Designing an antibody Fv against bis(5'-nucleosyl)-tetraphosphatase

The target is bis(5'-nucleosyl)-tetraphosphatase (symmetrical) from Syntrophomonadaceae: MSRDYTGGINILRDRQQLIDIIKQRLSPNRWQHSLQVAETALQMAGQYELELEQVYLTALLHDYAKGLSGQELLRLAEENNLIEDEVDREVPDLLHAPVGAFLVKRDLGMKDEEVLIAISRHTLGSTKMSELDKIIYLADMIEPGRDFPGLERLKCLSFRDLDEAMLFGLESTIKYCLDRGRILHPRTIEARNYFLKIIKR

The starting binder, with VH and VL each numbered sequentially, is: VH: QVQLVQSGAEVKKPGSSVKVSCKASGGSRRDRGLRPSWVRQAPGQGLEWMGGIIFVVGHSNYAQKFQGRVTITADESTSTAYMELSSLRSEDTAVYYCARVGIGFGLDVWGQGTTVTVSS VL: DIQMTQSPSSVSTSVGDRVTITCRASQDISSNLAWYQQKPGKAPKLLIYDAKNLQSGVPSRFSGSGSGTDFTLTISTLQPEDFATYYCQQVRSLPRTFGGGTKVDIK

In silico complex, binder last:
């Protein structure tokens, strides 16, 4: 019998069909990004007791809603009760993570809640992050297509200690927002403080 | 630690196909996860990346010059990856390597290579 | 596709010499570069990943530097076992691409 991991995706009888659906939603550059996130996540996952197929699928799907406009993201989030803070309305691009999880469930029939949760958390973080959540968040920041100050250190930490890497990554996001005068989502602050407390203990 | 063992040398006629296998052994189960790249080297020439595979879905990315002629697959149950090259020509004579993608996407474990000779 | 240009294509040198090999990318690849050593009849061996990080087991006489488009592999004090061909590879985008190689020969 099949050993295929589908996460319960209803339309998937042929893995190529899933790939084609994802590619149609993404630009070629975004598709290349998703492939490199998947490979990066698998390298990180080698140290943990994670289902490799789960890691692959989460990485490939994490940007499922990336092509939607801010207006579309906000409408879908409002209609489906995905708004958790007024900052979501002010910076609707941040909604691509929770809207992406919703659409992956609705459009593809994804049954694996761990995958859906990891997708929903990949931009802001959370105070309740699984190993899968951390790996996807960090892989998205460090895959070979990225280039930003501090990348080398974040890559090193990501392969050494996920919690230290999460703290560094969240702080990098906060610094970026402060430096650019961008609205800072409260969830990212809460996540950063959680990881700081874990490491300082 | 992890070793990649490839199938033996092959002599082929133009127009035929070759299928090279690459089996991972040793190490932990996770060390044997197959996401190899395939690289070939013609006699006296440099290294040429052919393509790779995302293990779970059988999806492959190929260099443009091999599109339509190369198929890269894997069998998770046997920890074995395959590269099949069709419509062989004399310029396809080369050593074919499989290699594991490591940290920083460098190829950190290599198979011993499979010599494919295409002669009329 | 990102083209990788290595120079020189060959160098004749002596044990104890400092050897420098350069690699230039046709566009910015940040630090996404690997270096390999290959001896005749053998598979390549990874020396350096991420432009400057030594792979486990690689002697410290090997070093890598550079970012963006210009990269250098240096062998500080050449040993007899270092006569080989060296390749760079960009790993920033697909398809991955190798440089043309640099053969390091005994003078």

All structures and changes in binding described here are predicted, not measured.

1. Should swapping VL aspartate 28 to histidine be considered a downgrade from the starting design, our first reference? Result: no, it is a predicted upgrade. VL Asp28 sits close to the target's Asp147, a like charge. Histidine rests against that loop residue and hydrogen-bonds to it, so the gain probably comes from replacing repulsion with attraction. VL Lys52 also gains a salt bridge to target Glu152. This variant becomes the reference.

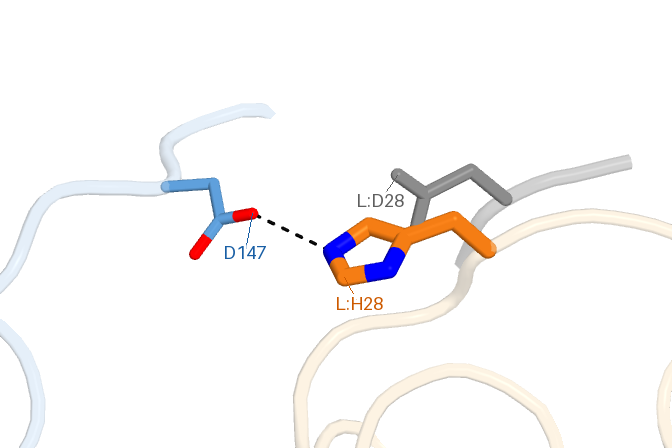
VL aspartate 28 to histidine beside Asp147, with the old side chain gray, the new one orange and the target blue. Dashes in these pictures mark polar contacts in a single prediction; the text counts only contacts that most of the models share.

2. What happens to binding with VH isoleucine 54 to valine and VH valine 57 to phenylalanine? Result: binding probably improves. In CDR-H2, position 54 trades contact with target Leu35 and Glu39 for Tyr56. Position 57, previously against Tyr56 alone, now also reaches Arg15, Ile19, Glu53 and Leu57, and VH His59 gains a hydrogen bond to Tyr56. An aromatic ring plausibly fills this partly hydrophobic helical surface better, though neither swap is tested alone. Both carry forward.

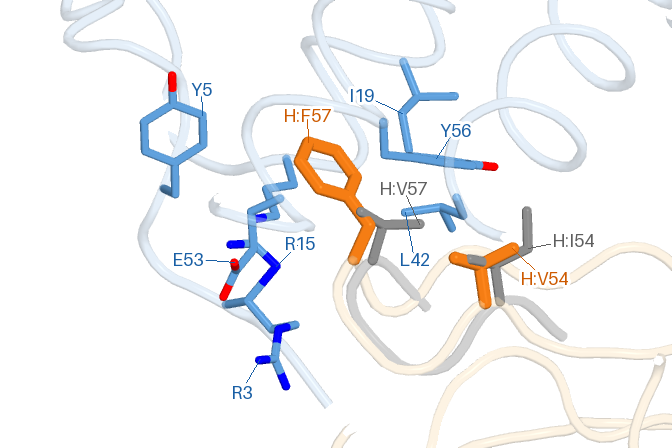
VH isoleucine 54 to valine and valine 57 to phenylalanine, with target Arg15, Ile19, Glu53 and Tyr56.

3. Does the binder hold the target better with VH arginine 30 to lysine and VH isoleucine 103 to leucine? Result: yes, better, as modelled. Lys30 gives up arginine's contact with target Leu52 and its hydrogen bond to the Leu50 backbone, and only grazes Gly46. In CDR-H3, Leu103 settles against target Gln43 and Phe159, where isoleucine only brushed Gln43. VH Arg29 gains a salt bridge to Glu49, and VH Arg35 a hydrogen bond to Gln43. These gains may outweigh the losses, and both swaps join the reference.

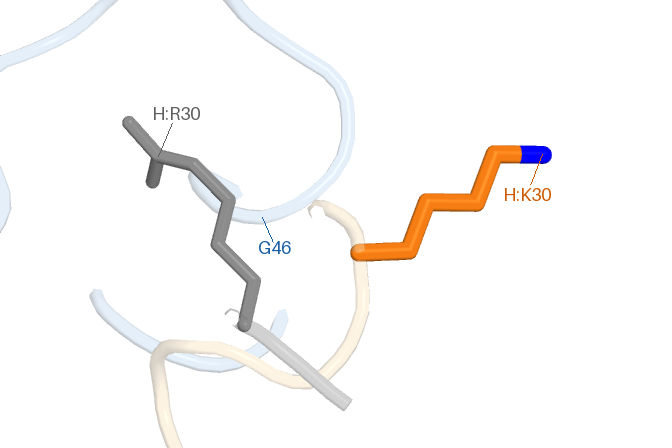
VH arginine 30 to lysine near target Gly46, with the old binder laid onto the new pose.

4. Do VL valine 91 to isoleucine and VL arginine 96 to threonine compromise binding? Result: yes, predicted binding is severely compromised. Either residue at 91 just skims target Gln36 and Pro144. Arg96, in CDR-L3, hydrogen-bonds to Gln36, whereas the shorter threonine makes no lasting contact. That lost reach is a likely cause, though the swaps are not separated. The reference stands.

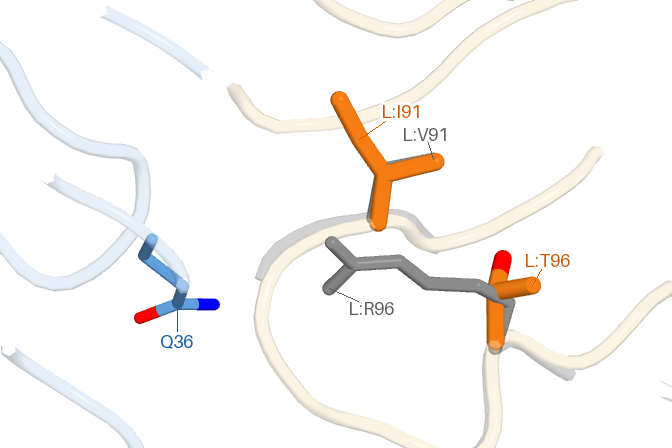
VL valine 91 to isoleucine and arginine 96 to threonine, with target Gln36.

5. Is the variant with VH phenylalanine 57 to tryptophan and VL asparagine 32 to tryptophan a downgrade? Result: yes, a large predicted downgrade. Trp57 keeps phenylalanine's target partners and adds Tyr5, while Trp32 keeps Pro144 and adds Glu143 and Lys155. However, VH Arg29 loses its salt bridge, and VL Arg92 its hydrogen bond to the target's Arg146 backbone. The bulk may disturb the fit, but the contacts do not clearly explain so large a drop. Neither swap is kept.

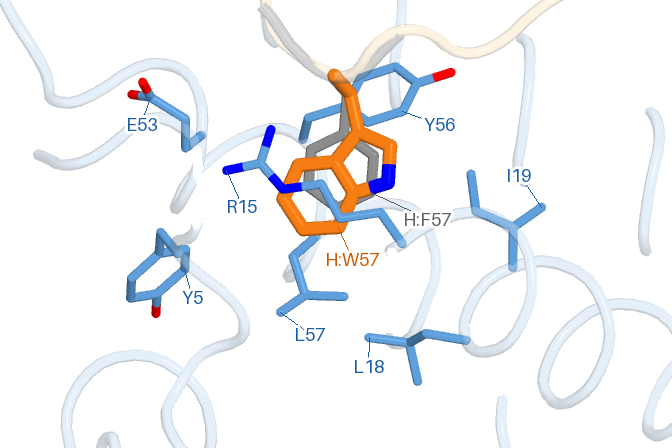
VH phenylalanine 57 to tryptophan among target Tyr5, Arg15, Ile19, Glu53, Tyr56 and Leu57.

6. How does binding respond to VL serine 93 to alanine and VL arginine 96 to glycine? Result: it probably deteriorates sharply. Position 93 remains at the fringe of target Gln32 and Gln36. Glycine has no side chain to supply arginine's hydrogen bond to Gln36, which again casts suspicion on position 96. The reference is unchanged.

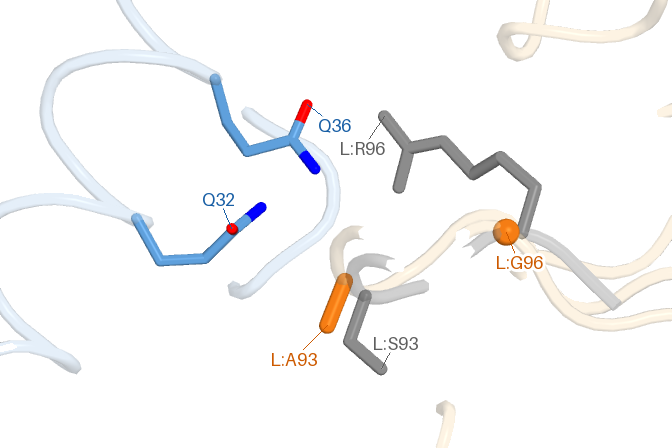
VL serine 93 to alanine and arginine 96 to glycine, with target Gln32 and Gln36.

7. Is binding better with VH valine 56 to leucine and VH phenylalanine 105 to proline? Result: no, it is predicted to be far worse. Val56 nestles against target Leu42, Leu52 and Glu53 and hydrogen-bonds through its backbone to Arg15; leucine holds none of these steadily. Pro105 keeps target Pro144 but loses Glu39. The binder shifts on the target, and VH Arg35 loses its bonds to Glu39 and Gln43. Either swap could be unseating it, and both are dropped.

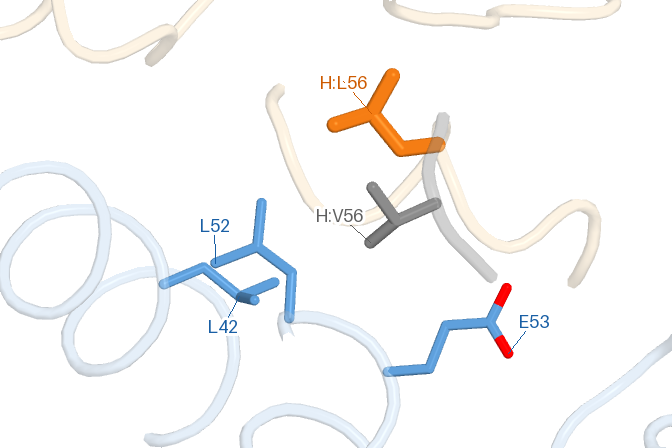
VH valine 56 to leucine, with target Leu42, Leu52 and Glu53.

8. Does VH arginine 35 to lysine compromise binding? Result: yes, computed binding weakens. Arginine, in CDR-H1, forms a salt bridge with target Glu39 and a hydrogen bond with Gln43. Lysine still lies against Glu39 and bonds to its backbone, but makes neither original link. Charge alone seems insufficient, perhaps because arginine's broad tip can serve both partners. Arg35 stays.

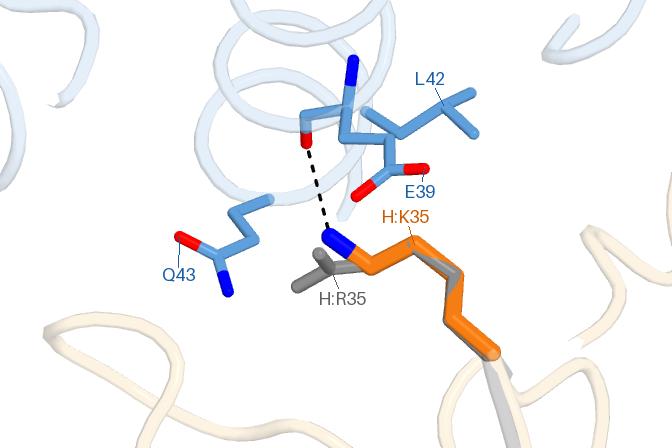
VH arginine 35 to lysine, with target Glu39, Leu42 and Gln43.

9. Should VL histidine 28 to arginine with VL serine 30 to arginine count as a downgrade? Result: yes, a predicted downgrade. Both original residues hydrogen-bond to target Asp147. Both arginines form salt bridges with it, and Arg30 also reaches Leu151 and Glu152. These local contacts look favorable and do not explain the decline, although VH Arg29 loses Glu49 and VH Arg35 loses Gln43 elsewhere. The reference holds.

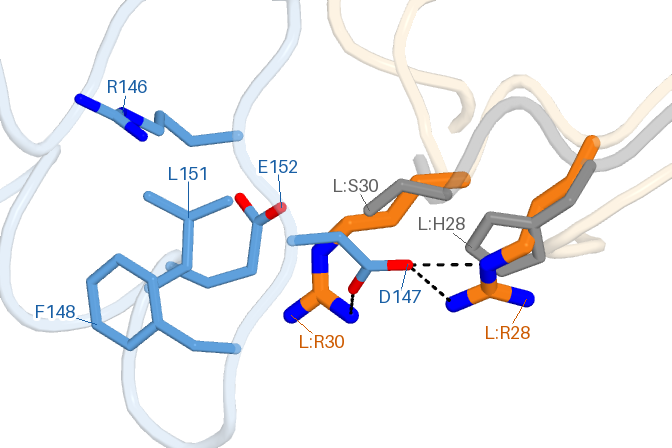
VL histidine 28 and serine 30 each swapped to arginine, with target Asp147, Leu151 and Glu152.

10. What does VH valine 54 to threonine do to binding? Result: binding probably deteriorates. Valine touches target Glu39 and Tyr56, while threonine keeps only Tyr56, and nearby VH His59 loses its hold on that tyrosine. The two side chains are similar in shape, which suggests that a hydroxyl suits this spot less well than a methyl. Valine remains.

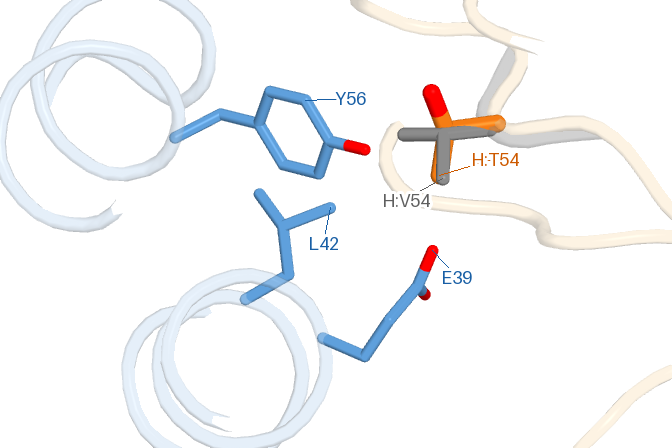
VH valine 54 to threonine, with target Glu39, Leu42 and Tyr56.

11. Does the binder do better with VL serine 93 to threonine and VL arginine 96 to histidine? Result: no, far worse in prediction. Position 93 still makes only glancing contact with target Gln32 and Gln36. His96 brushes Gln36 without arginine's hydrogen bond, and VH Val56 loses its backbone bond to target Arg15. Histidine may be too short to substitute. The variant is set aside.

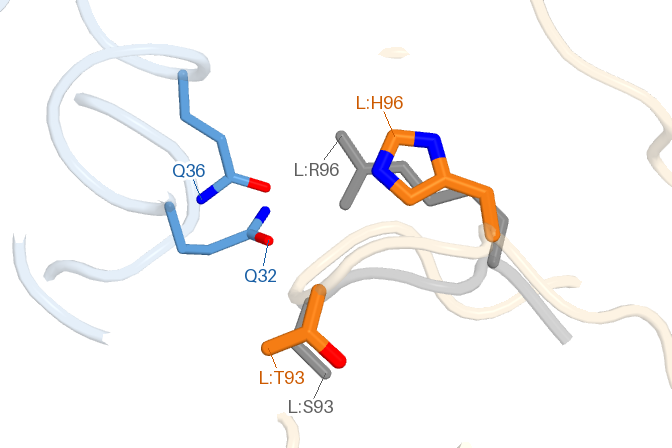
VL serine 93 to threonine and arginine 96 to histidine, with target Gln32 and Gln36.

12. Is binding compromised by VH arginine 32 to lysine? Result: no, predicted binding is intact and about level. Both side chains merely graze target Leu52, so there is probably little to gain or lose. The reference keeps arginine.

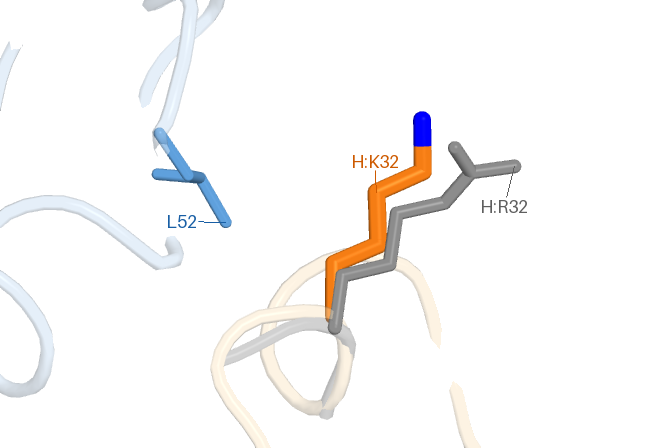
VH arginine 32 to lysine near target Leu52.

13. Is the pairing of VH histidine 59 to arginine and VL arginine 96 to lysine a downgrade? Result: yes, a large predicted one. In the reference, His59 lies against target Ile19, Trp31 and Tyr56 and hydrogen-bonds to the tyrosine, while Arg96 bonds to Gln36. The variant cannot be placed reliably on the target, so its contacts are unknown and neither swap can be singled out. Both are discarded.

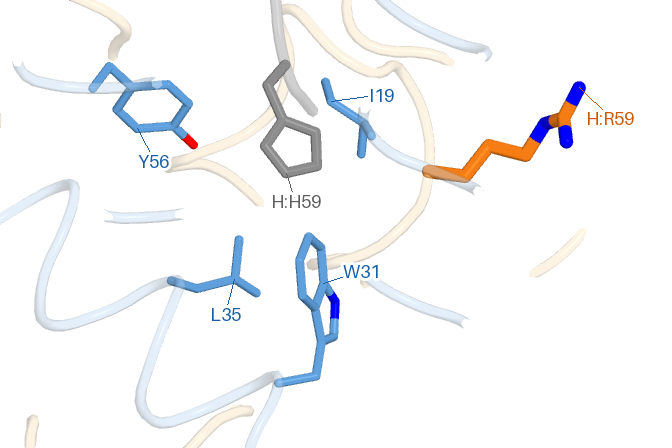
VH histidine 59 to arginine near target Ile19, Trp31, Leu35 and Tyr56, with the variant laid onto the earlier design's pose.

14. What happens when the binder carries VH phenylalanine 105 to leucine? Result: binding probably deteriorates a great deal. Phenylalanine spans target Glu39 and Pro144; leucine, like proline before it, keeps only Pro144. VH Val54 also loses Glu39, and VH Arg29 its salt bridge. This swap is made alone, and it suggests that the ring is needed to bridge the target's helix and loop. Phe105 stays.

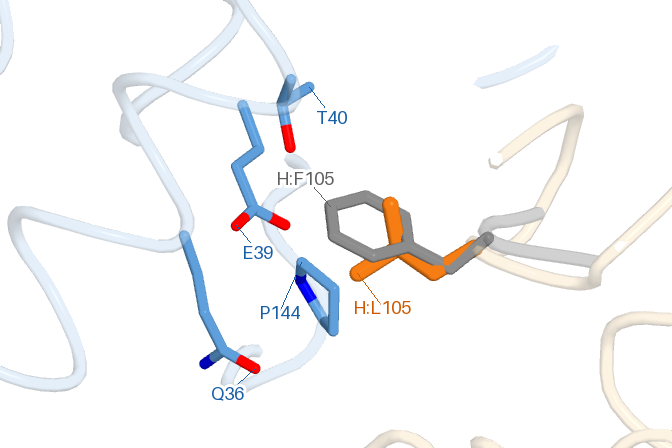
VH phenylalanine 105 to leucine, with target Gln36, Glu39, Thr40 and Pro144.

15. Is the target bound better with VH glycine 33 to leucine and VL serine 31 to phenylalanine? Result: no, about the same, as modelled. Gly33 skims target Leu52, and leucine finds no steady partner. Phe31 lies against target Leu151, Glu152 and Lys155, where serine had no lasting contact. The added contact brings no net gain, perhaps because the patch is largely charged or because the swaps offset each other. Neither is adopted.

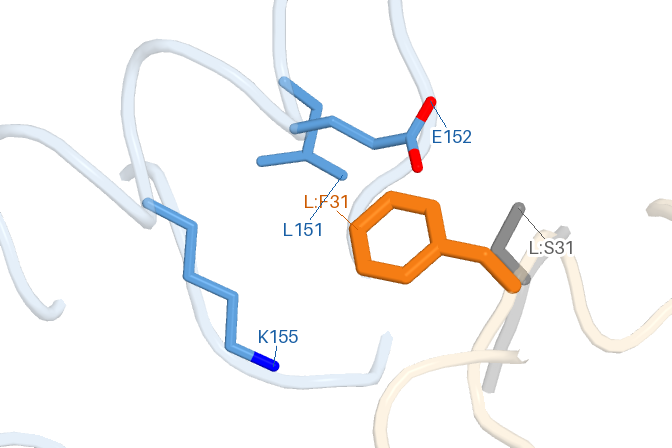
VL serine 31 to phenylalanine, with target Leu151, Glu152 and Lys155.

The best design is variant 3, which carries VL His28 and VH Lys30, Val54, Phe57 and Leu103. It has a confidently modelled interface and is predicted to bind far better than the start: VH: QVQLVQSGAEVKKPGSSVKVSCKASGGSRKDRGLRPSWVRQAPGQGLEWMGGIVFVFGHSNYAQKFQGRVTITADESTSTAYMELSSLRSEDTAVYYCARVGLGFGLDVWGQGTTVTVSS VL: DIQMTQSPSSVSTSVGDRVTITCRASQHISSNLAWYQQKPGKAPKLLIYDAKNLQSGVPSRFSGSGSGTDFTLTISTLQPEDFATYYCQQVRSLPRTFGGGTKVDIK

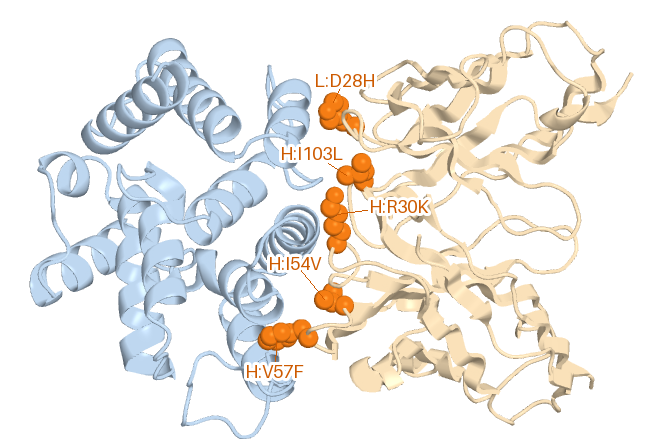
The final complex, with the target pale blue, the binder pale orange and side chains that differ from the start as orange spheres.

Around the target's Ile19 and Tyr56, the predictions favor compact nonpolar valines at VH 54 and 56, phenylalanine at 57 and histidine at 59. Along its Gln36 to Gln43 helix, they favor arginine at VH 35, leucine at VH 103 and phenylalanine at VH 105. They also point to arginine at VL 96: every replacement comes with a large predicted loss, though always alongside another swap. At target Asp147, they favor the hydrogen-bond donors VL His28 and Ser30, supported nearby by salt bridges from VL Asp50 to Lys155 and VL Lys52 to Glu152.

The predictions argue against a negative charge beside Asp147, a pair of arginines there, threonine at VH 54, lysine at VH 35 and losing the ring at VH 105. They also discourage adding bulk just for contact, as with the paired tryptophans, since touching more of this target does not reliably improve computed binding.